Interviewer: The target is a DUF424 domain-containing protein from unclassified Diapherotrites: MFYKIHSIQQQKVLAVCDKELSGKILDEEIGFKVKPEFYGTELISEEELKKKIKEVNSANFVGKKCVKIALNKKIVLKENIIKIKDVPHIQIYFIEVLEENK

The starting binder is a nanobody, with both chains numbered sequentially: DVQLVESGGGSVQAGGSLRLSCAASGKTFRIFIMGWFRQAPGKEREGVAAGSIILGDTYYADSVKGRFTVSLDNAENTVYLQMNSLKPEDTALYYCAASRSAGPPGLYRSLYNYWGQGTQVTVSS

The two are predicted to dock like this:
Amino acid sequence: MFYKIHSIQQQKVLAVCDKELSGKILDEEIGFKVKPEFYGTELISEEELKKKIKEVNSANFVGKKCVKIALNKKIVLKENIIKIKDVPHIQIYFIEVLEENK
Amino acid sequence: DVQLVESGGGSVQAGGSLRLSCAASGKTFRIFIMGWFRQAPGKEREGVAAGSIILGDTYYADSVKGRFTVSLDNAENTVYLQMNSLKPEDTALYYCAASRSAGPPGLYRSLYNYWGQGTQVTVSS
Repeated sequence: MFYKIHSIQQQKVLAVCDKELSGKILDEEIGFKVKPEFYGTELISEEELKKKIKEVNSANFVGKKCVKIALNKKIVLKENIIKIKDVPHIQIYFIEVLEENK
Repeated sequence: DVQLVESGGGSVQAGGSLRLSCAASGKTFRIFIMGWFRQAPGKEREGVAAGSIILGDTYYADSVKGRFTVSLDNAENTVYLQMNSLKPEDTALYYCAASRSAGPPGLYRSLYNYWGQGTQVTVSS
């Protein structure tokens, strides 16, 4: 899996994609591209992903592998899984990270 | 929770320019994507342009590329749409939209959680 953490306005955003999806356009009509600039080009393991999730305010996952990990770790708390041409995608917000950092 | 208020609509002749503004208020710290949609009478609402504050990247409908520019002022929680070389086909009610999602900007409705009431743009021939 590739990943990147973005820091903006004191918010941290974790972006994760399955490695094979990087650079692909999943749906041209709606403009969904798995941009390496957003999802990153640095590899991450499942164990490191679990740690990074606790350090961020929100997360964006695209791909079967990373979405399954999110579901299995109970870090997905809602039905916001959508399909982009049969590729699962999650956009979630974690409010707990802010509270623990104080 | 988040309120969006559009302004800057009006009437212009073909070839003219308008600049739309949309100010966000309320719990804006979760807004990473803002964009513009439009709806002409008898047509479905369509995406026009959107931008993200994370990469500063933008996305445009093919029909407006090279004529419209979306920009975000993060400090003011405001999105702008500069519309140049306007055509009668651009006549529509223009809606501001905002998303809590942190992904790249896109022109699909399900990305957006918040919507304004719209501002009318009329382009006469």

All structures and binding effects here are predictions, not experimental findings.

The first design changes binder leucine 55 to tryptophan, tyrosine 108 to aspartate and leucine 111 to aspartate. On the target, Leu55 touches Glu37 and Phe38, Tyr108 meets Ile30 and Phe32, and Leu111 grazes Gln91. What is the binding outcome?

Designer: Predicted binding is impaired, so the start remains the incumbent. No reliable pose emerges, though carboxylates may suit that hydrophobic patch poorly.

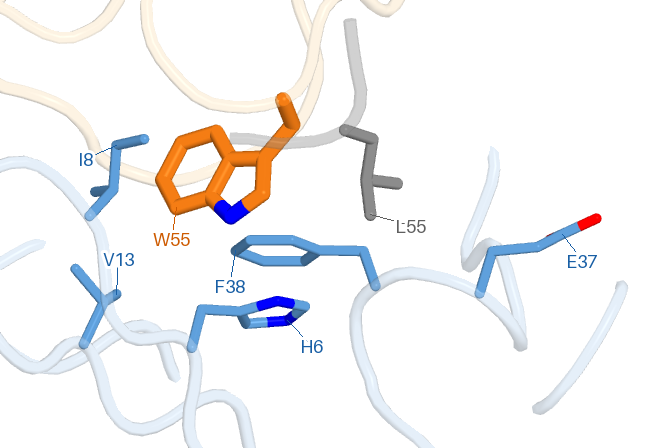
Leucine 55 to tryptophan, overlaid on the earlier pose, with the old side chain gray, the new orange, and target residues including Glu37 and Phe38 blue. The close-ups each come from a single predicted structure, whose polar contacts are dashed; the discussion ignores those that don't recur across predictions.

Interviewer: Next come binder arginine 30 to glutamate, phenylalanine 32 to tyrosine and alanine 102 to histidine. The arginine grazes target Ile95, the phenylalanine touches Ile8, Gln11 and Val13, and the alanine meets Val13. Is binding favoured or disfavoured?

Designer: Neither, the predictions suggest, so none is kept. His102 hydrogen-bonds to target Ser58 and Gln91, but packing lost by binder Ser101, Pro104 and Tyr108 may offset that.

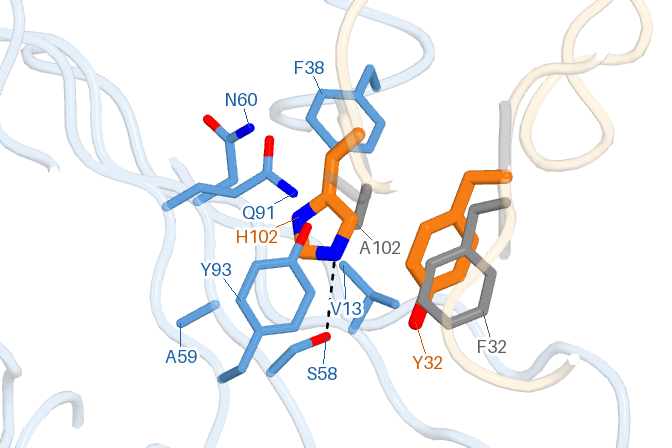
Alanine 102 to histidine and phenylalanine 32 to tyrosine, near target Val13, Ser58 and Gln91.

Interviewer: Binder Arg30 grazes target Ile95, and Ser101 rests against Gln91. How do arginine 30 to glycine and serine 101 to aspartate alter the interaction?

Designer: The modelled interaction is enhanced, making this the incumbent. Gly30 skims target Gln9 and Gln11. Asp101 hydrogen-bonds to Asn60 and makes a backbone bond with Tyr93. A carboxylate plausibly suits Asn60's amide, though neither substitution is isolated.

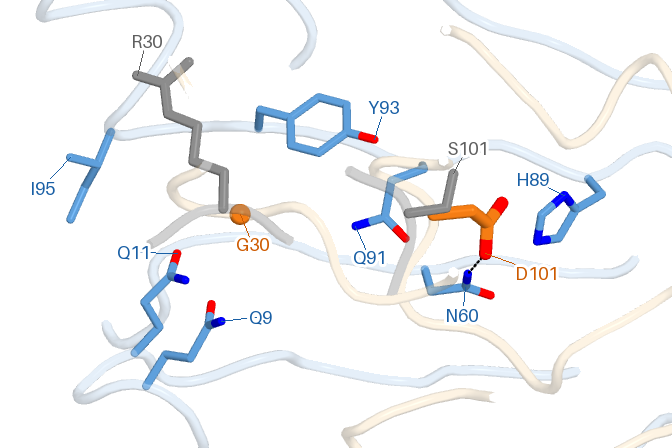
Serine 101 to aspartate and arginine 30 to glycine, near target Gln11, Asn60 and Tyr93.

Interviewer: Characterise binding after phenylalanine 29 to serine, glycine 30 to arginine and proline 105 to isoleucine. The phenylalanine contacts target Gln11, the glycine skims Gln9 and Gln11, and the proline brushes Gly31.

Designer: Predicted binding is essentially unchanged, so the incumbent stays. Arg30 forms a salt bridge with target Glu96, perhaps cancelled by lost packing against target Gln9 and Phe38.

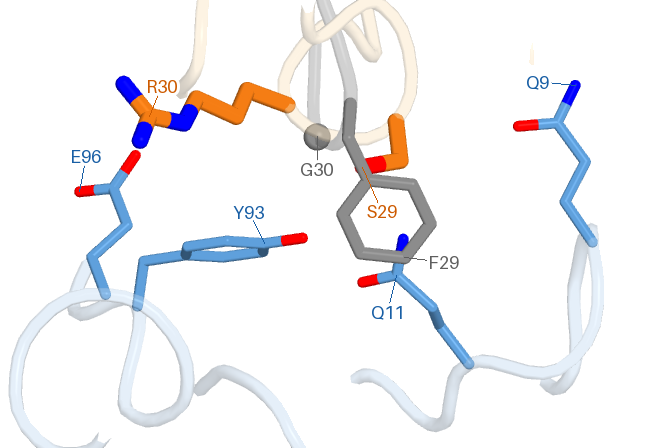
Phenylalanine 29 to serine and glycine 30 to arginine, near target Gln11 and Glu96.

Interviewer: Now phenylalanine 29 to serine and proline 105 to isoleucine accompany serine 52 to asparagine, where the serine has no stable target contact. Does that favour binding?

Designer: It strongly favours predicted binding, and all three carry forward. Ser29 hydrogen-bonds to target Gln11, and Ile105 lies against target Phe32, a plausible hydrophobic match. Asn52 has no lasting partner, so contacts don't fully explain the difference from the previous design.

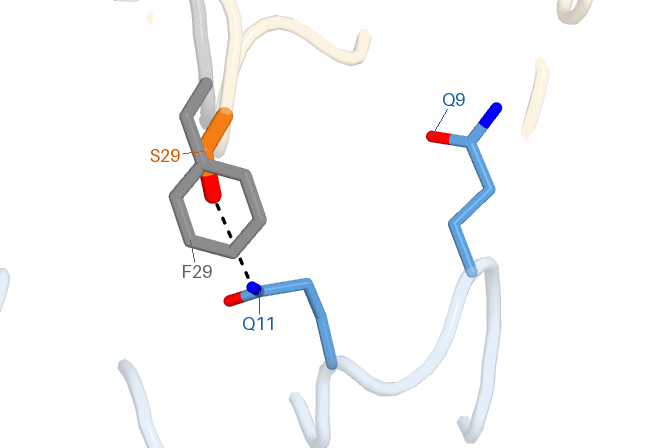
Phenylalanine 29 to serine, near target Gln9 and Gln11.

Interviewer: Binder Gly30 now brushes target Tyr93, while Tyr108 touches Ile30 and Ile84. How do glycine 30 to arginine and tyrosine 108 to phenylalanine affect the interaction?

Designer: The computed interaction is diminished, and both are dropped. Arg30 reaches target Tyr93 and Glu96, but Phe108 keeps only Ile30, and Ile105 leaves target Phe32. Lost hydrophobic packing may outweigh the gains.

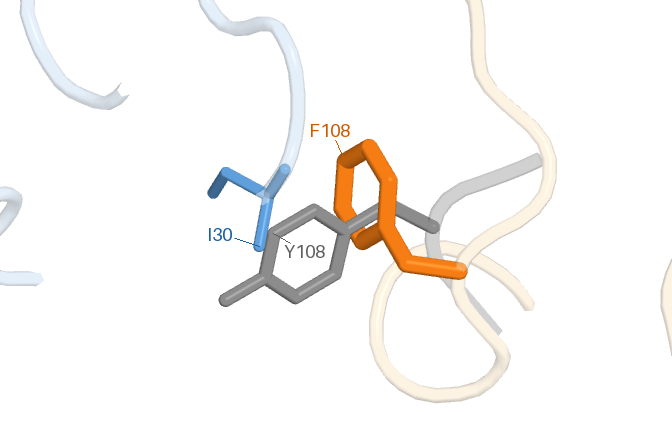
Tyrosine 108 to phenylalanine beside target Ile30, with the old binder overlaid on the new pose.

Interviewer: Take glycine 30 to arginine, isoleucine 33 to threonine and alanine 102 to glutamine. The glycine brushes target Tyr93, the isoleucine has no firm contact, and the alanine touches Phe38 and makes a backbone bond with Gln91. What is the outcome?

Designer: Improved predicted binding, and a new incumbent. Gln102 keeps that bond, adds hydrogen bonds to target Ser58 and Gln91, and contacts Val13 and Tyr93. Its long, neutral side chain seems suited to this partly polar site. Credit is uncertain, since Arg30 also meets target Tyr93 and Thr33 could act indirectly.

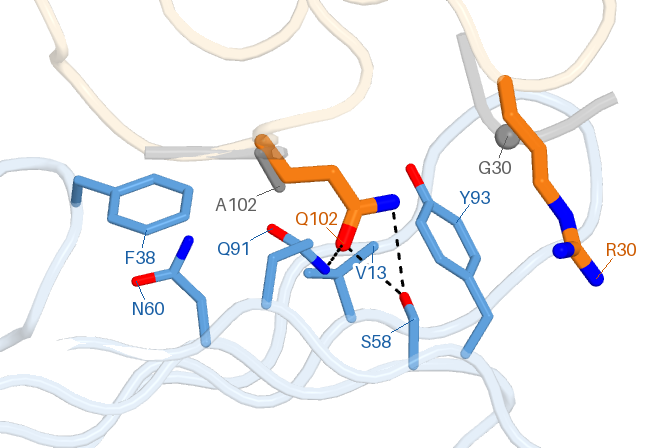
Alanine 102 to glutamine and glycine 30 to arginine, near target Ser58, Gln91 and Tyr93.

Interviewer: On the target, Ile105 touches Phe32, Leu107 holds Ile30, and Tyr108 hydrogen-bonds to Asp27 while contacting Gly31 and Ile84. Do isoleucine 105 to leucine, leucine 107 to threonine and tyrosine 108 to serine favour binding?

Designer: They strongly disfavour predicted binding and are discarded. The pose is uncertain, but smaller polar residues probably cover this hydrophobic surface poorly.

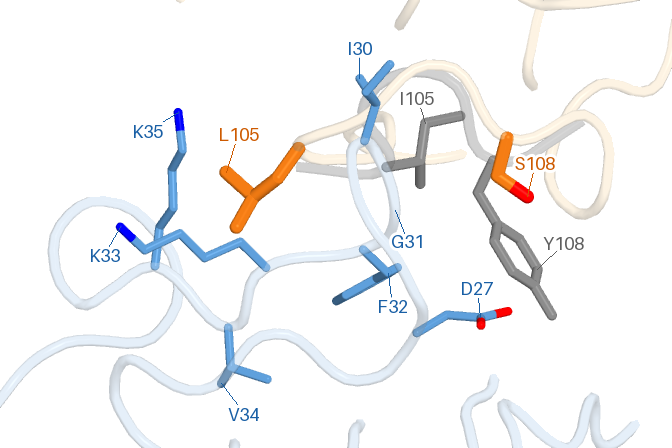
Tyrosine 108 to serine and isoleucine 105 to leucine, overlaid on the earlier pose near target Asp27, Ile30 and Phe32.

Interviewer: How do proline 104 to leucine and leucine 111 to phenylalanine alter the interaction? The proline sits among target Phe32, Lys35, Phe38 and Tyr39, and Leu111 against target Phe32, Ile82 and His89.

Designer: The predicted interaction is diminished, so the incumbent stands. Leu104 merely grazes target Phe32, and Phe111 loses His89. Proline's compact ring may fit better and steady the loop.

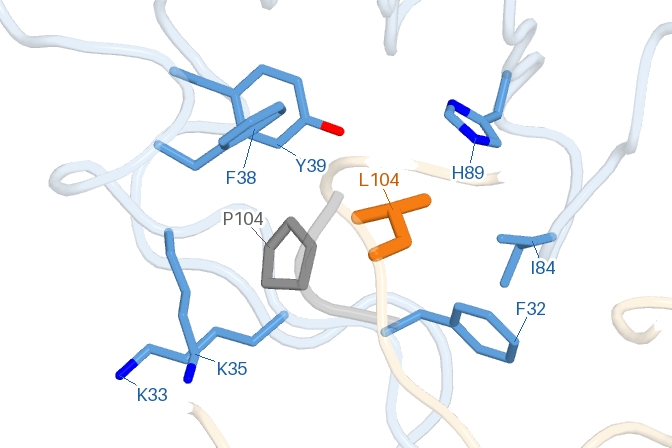
Proline 104 to leucine, near target Phe32, Phe38 and Tyr39.

Interviewer: Characterise binding with isoleucine 53 to leucine, tyrosine 59 to glutamine and aspartate 101 to glutamate. The isoleucine touches target Ile8, the tyrosine skims Lys35, and the aspartate hydrogen-bonds to Asn60 and His89.

Designer: Predicted binding is greatly impaired, and nothing is kept. Glutamate may be too long for those bonds, but without a dependable pose that is conjecture.

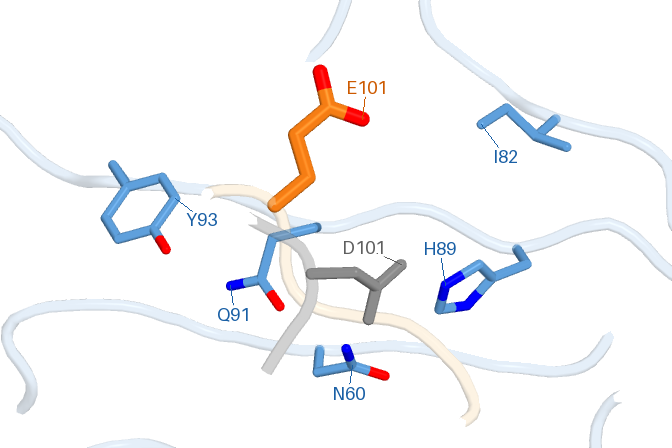
Aspartate 101 to glutamate, overlaid on the earlier pose near target Asn60 and His89.

Interviewer: Do serine 29 to alanine, arginine 30 to tyrosine and proline 104 to isoleucine favour binding? The serine now grazes target Gln9, the arginine meets Tyr93, and the proline occupies its aromatic cluster.

Designer: They heavily disfavour computed binding, so the incumbent remains. Tyr30 retains target Tyr93, while Ile104 gains His89 but loses Lys35 and Phe38. Again, proline's shape may matter.

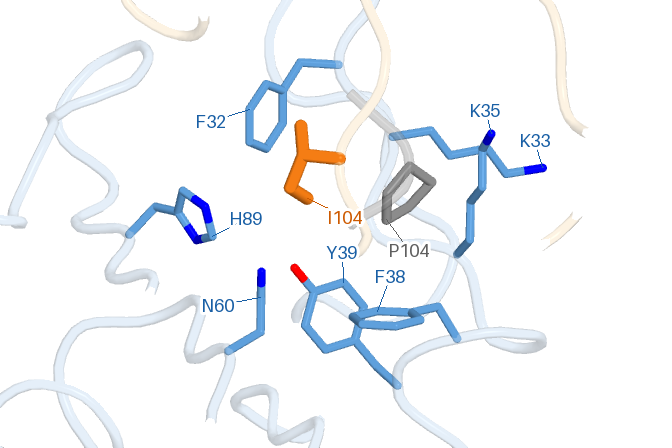
Proline 104 to isoleucine, near target Phe32, Tyr39 and His89.

Interviewer: Binder Leu55 touches target Glu37 and Phe38, and Gln102 bonds to Ser58 and Gln91. What do leucine 55 to asparagine and glutamine 102 to asparagine do to the interaction?

Designer: The modelled interaction is sharply diminished, and both are dropped. There is no trustworthy pose, but asparagine may be too polar at 55 and too short at 102.

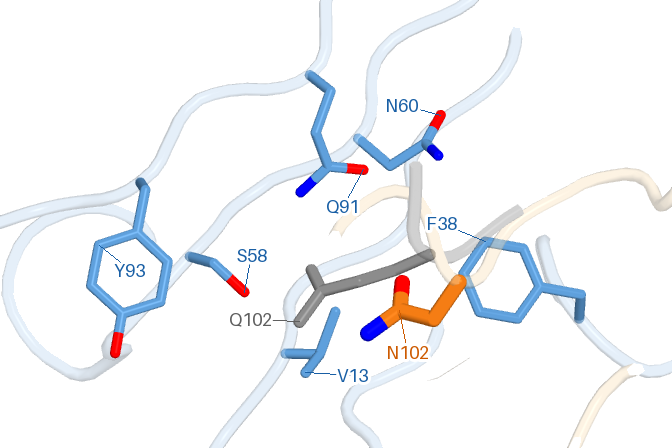
Glutamine 102 to asparagine, near target Ser58 and Gln91.

Interviewer: What is the outcome of reverting arginine 30 to glycine and glutamine 102 to alanine? Both currently touch target Tyr93, and the glutamine also bonds to Ser58 and Gln91.

Designer: Impaired predicted binding, so neither carries forward. Backbone bonds to target Tyr93 and Gln91 are present, but glutamine's side-chain bonds vanish. Since binder Thr33 remains, the Arg30 and Gln102 pair appears to contribute.

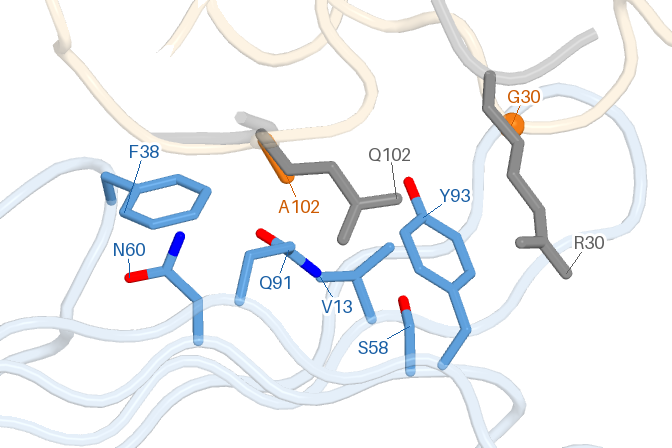
Glutamine 102 to alanine and arginine 30 to glycine, near target Ser58, Gln91 and Tyr93.

Interviewer: Consider leucine 55 to isoleucine, glutamine 102 to glutamate and glycine 103 to serine. The first two have the contacts just described, and the glycine skims target Phe38, Tyr39, Asn60 and Gln91. Is binding favoured?

Designer: It is predicted to be disfavoured, and the incumbent holds. Ile55 and Glu102 preserve their contacts and Ser103 meets target Phe38, but Pro104 loses Tyr39 and Leu107 its backbone bond with Ile30. Burying a charge or stiffening the loop might be responsible.

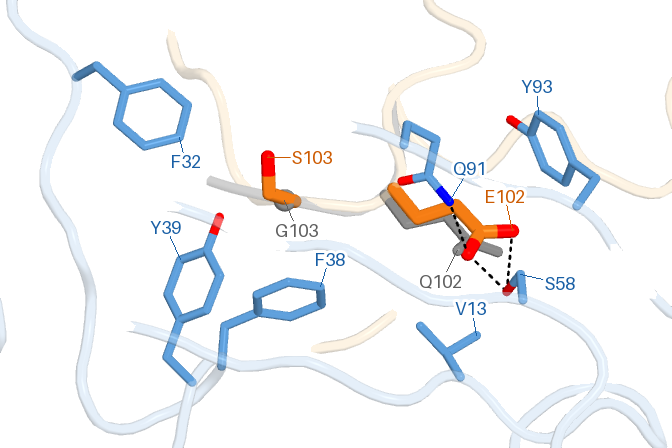
Glutamine 102 to glutamate and glycine 103 to serine, near target Phe38, Ser58 and Gln91.

Interviewer: Binder Ile54 contacts target His6, Ile8 and Phe38, and Ile105 meets target Phe32. How do isoleucine 54 to proline and isoleucine 105 to leucine change the interaction?

Designer: The predicted interaction is greatly diminished, and neither is kept. Proline might distort its loop, though no clear pose confirms this.

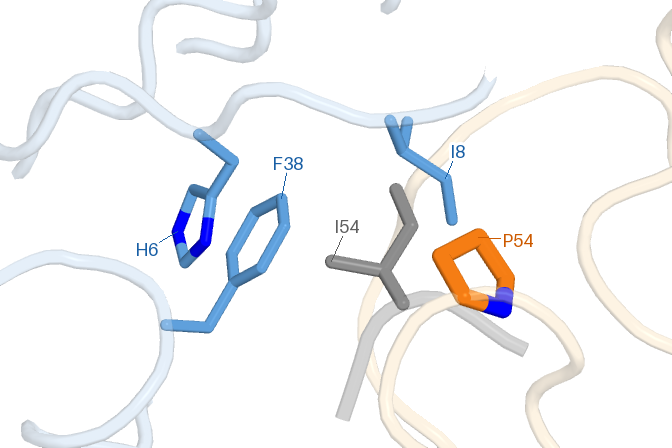
Isoleucine 54 to proline, overlaid on the earlier pose near target His6, Ile8 and Phe38.

Interviewer: Characterise binding after isoleucine 54 to methionine, aspartate 101 to phenylalanine and tyrosine 108 to asparagine. The isoleucine touches that same trio, the aspartate bonds to target Asn60 and His89, and the tyrosine meets Asp27, Gly31 and Ile84.

Designer: Computed binding is severely impaired. Met54 preserves its contacts, but Phe101 trades hydrogen bonds for packing against target Phe32 and His89, and Asn108 touches only Ile30. The latter two substitutions seem the likelier causes.

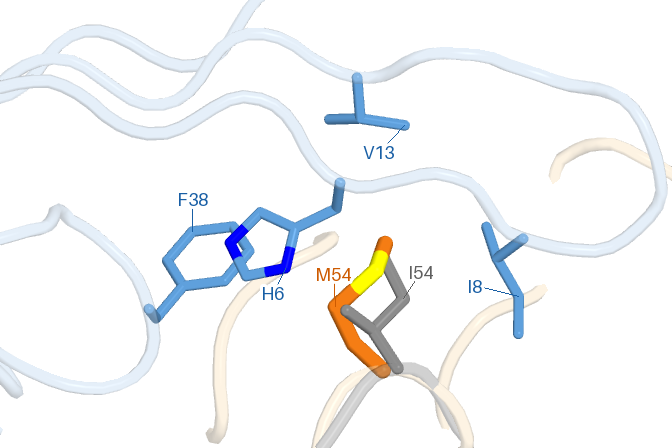
Isoleucine 54 to methionine, near target His6, Ile8 and Phe38.

Interviewer: Which design is best overall?

Designer: The incumbent, with Ser29, Thr33, Asn52, Asp101, Gln102, Ile105 and the original Arg30 restored, is predicted to bind far better than the start: DVQLVESGGGSVQAGGSLRLSCAASGKTSRIFTMGWFRQAPGKEREGVAAGNIILGDTYYADSVKGRFTVSLDNAENTVYLQMNSLKPEDTALYYCAASRDQGPIGLYRSLYNYWGQGTQVTVSS

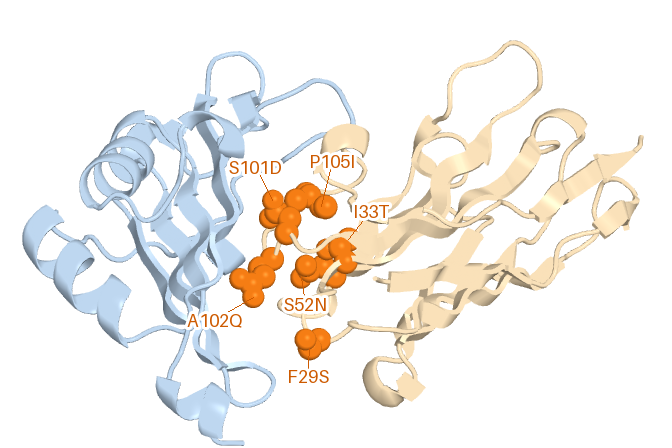
The final complex, with the target pale blue, the binder pale orange and side chains differing from the start as orange spheres.

Interviewer: What does this target want from a binder?

Designer: The predictions favour a polar centre: a short carboxylate at binder position 101 for target Asn60 and His89, and a long neutral amide at 102 for target Ser58 and Gln91.

Around it, they favour hydrophobic packing: binder Ile54 and Leu55 against target Phe38, compact Pro104 in the aromatic cluster, and Ile105, Leu107 and Leu111 around target Ile30 and Phe32. Binder Tyr108 offers both a ring for target Ile84 and a hydroxyl for Asp27.

Because substitutions come in groups, individual preferences are inferred. Still, the predictions argue against enlarging 101, shortening or charging 102, replacing Pro104, putting proline at 54, or placing small polar residues at 55, 107 and 108.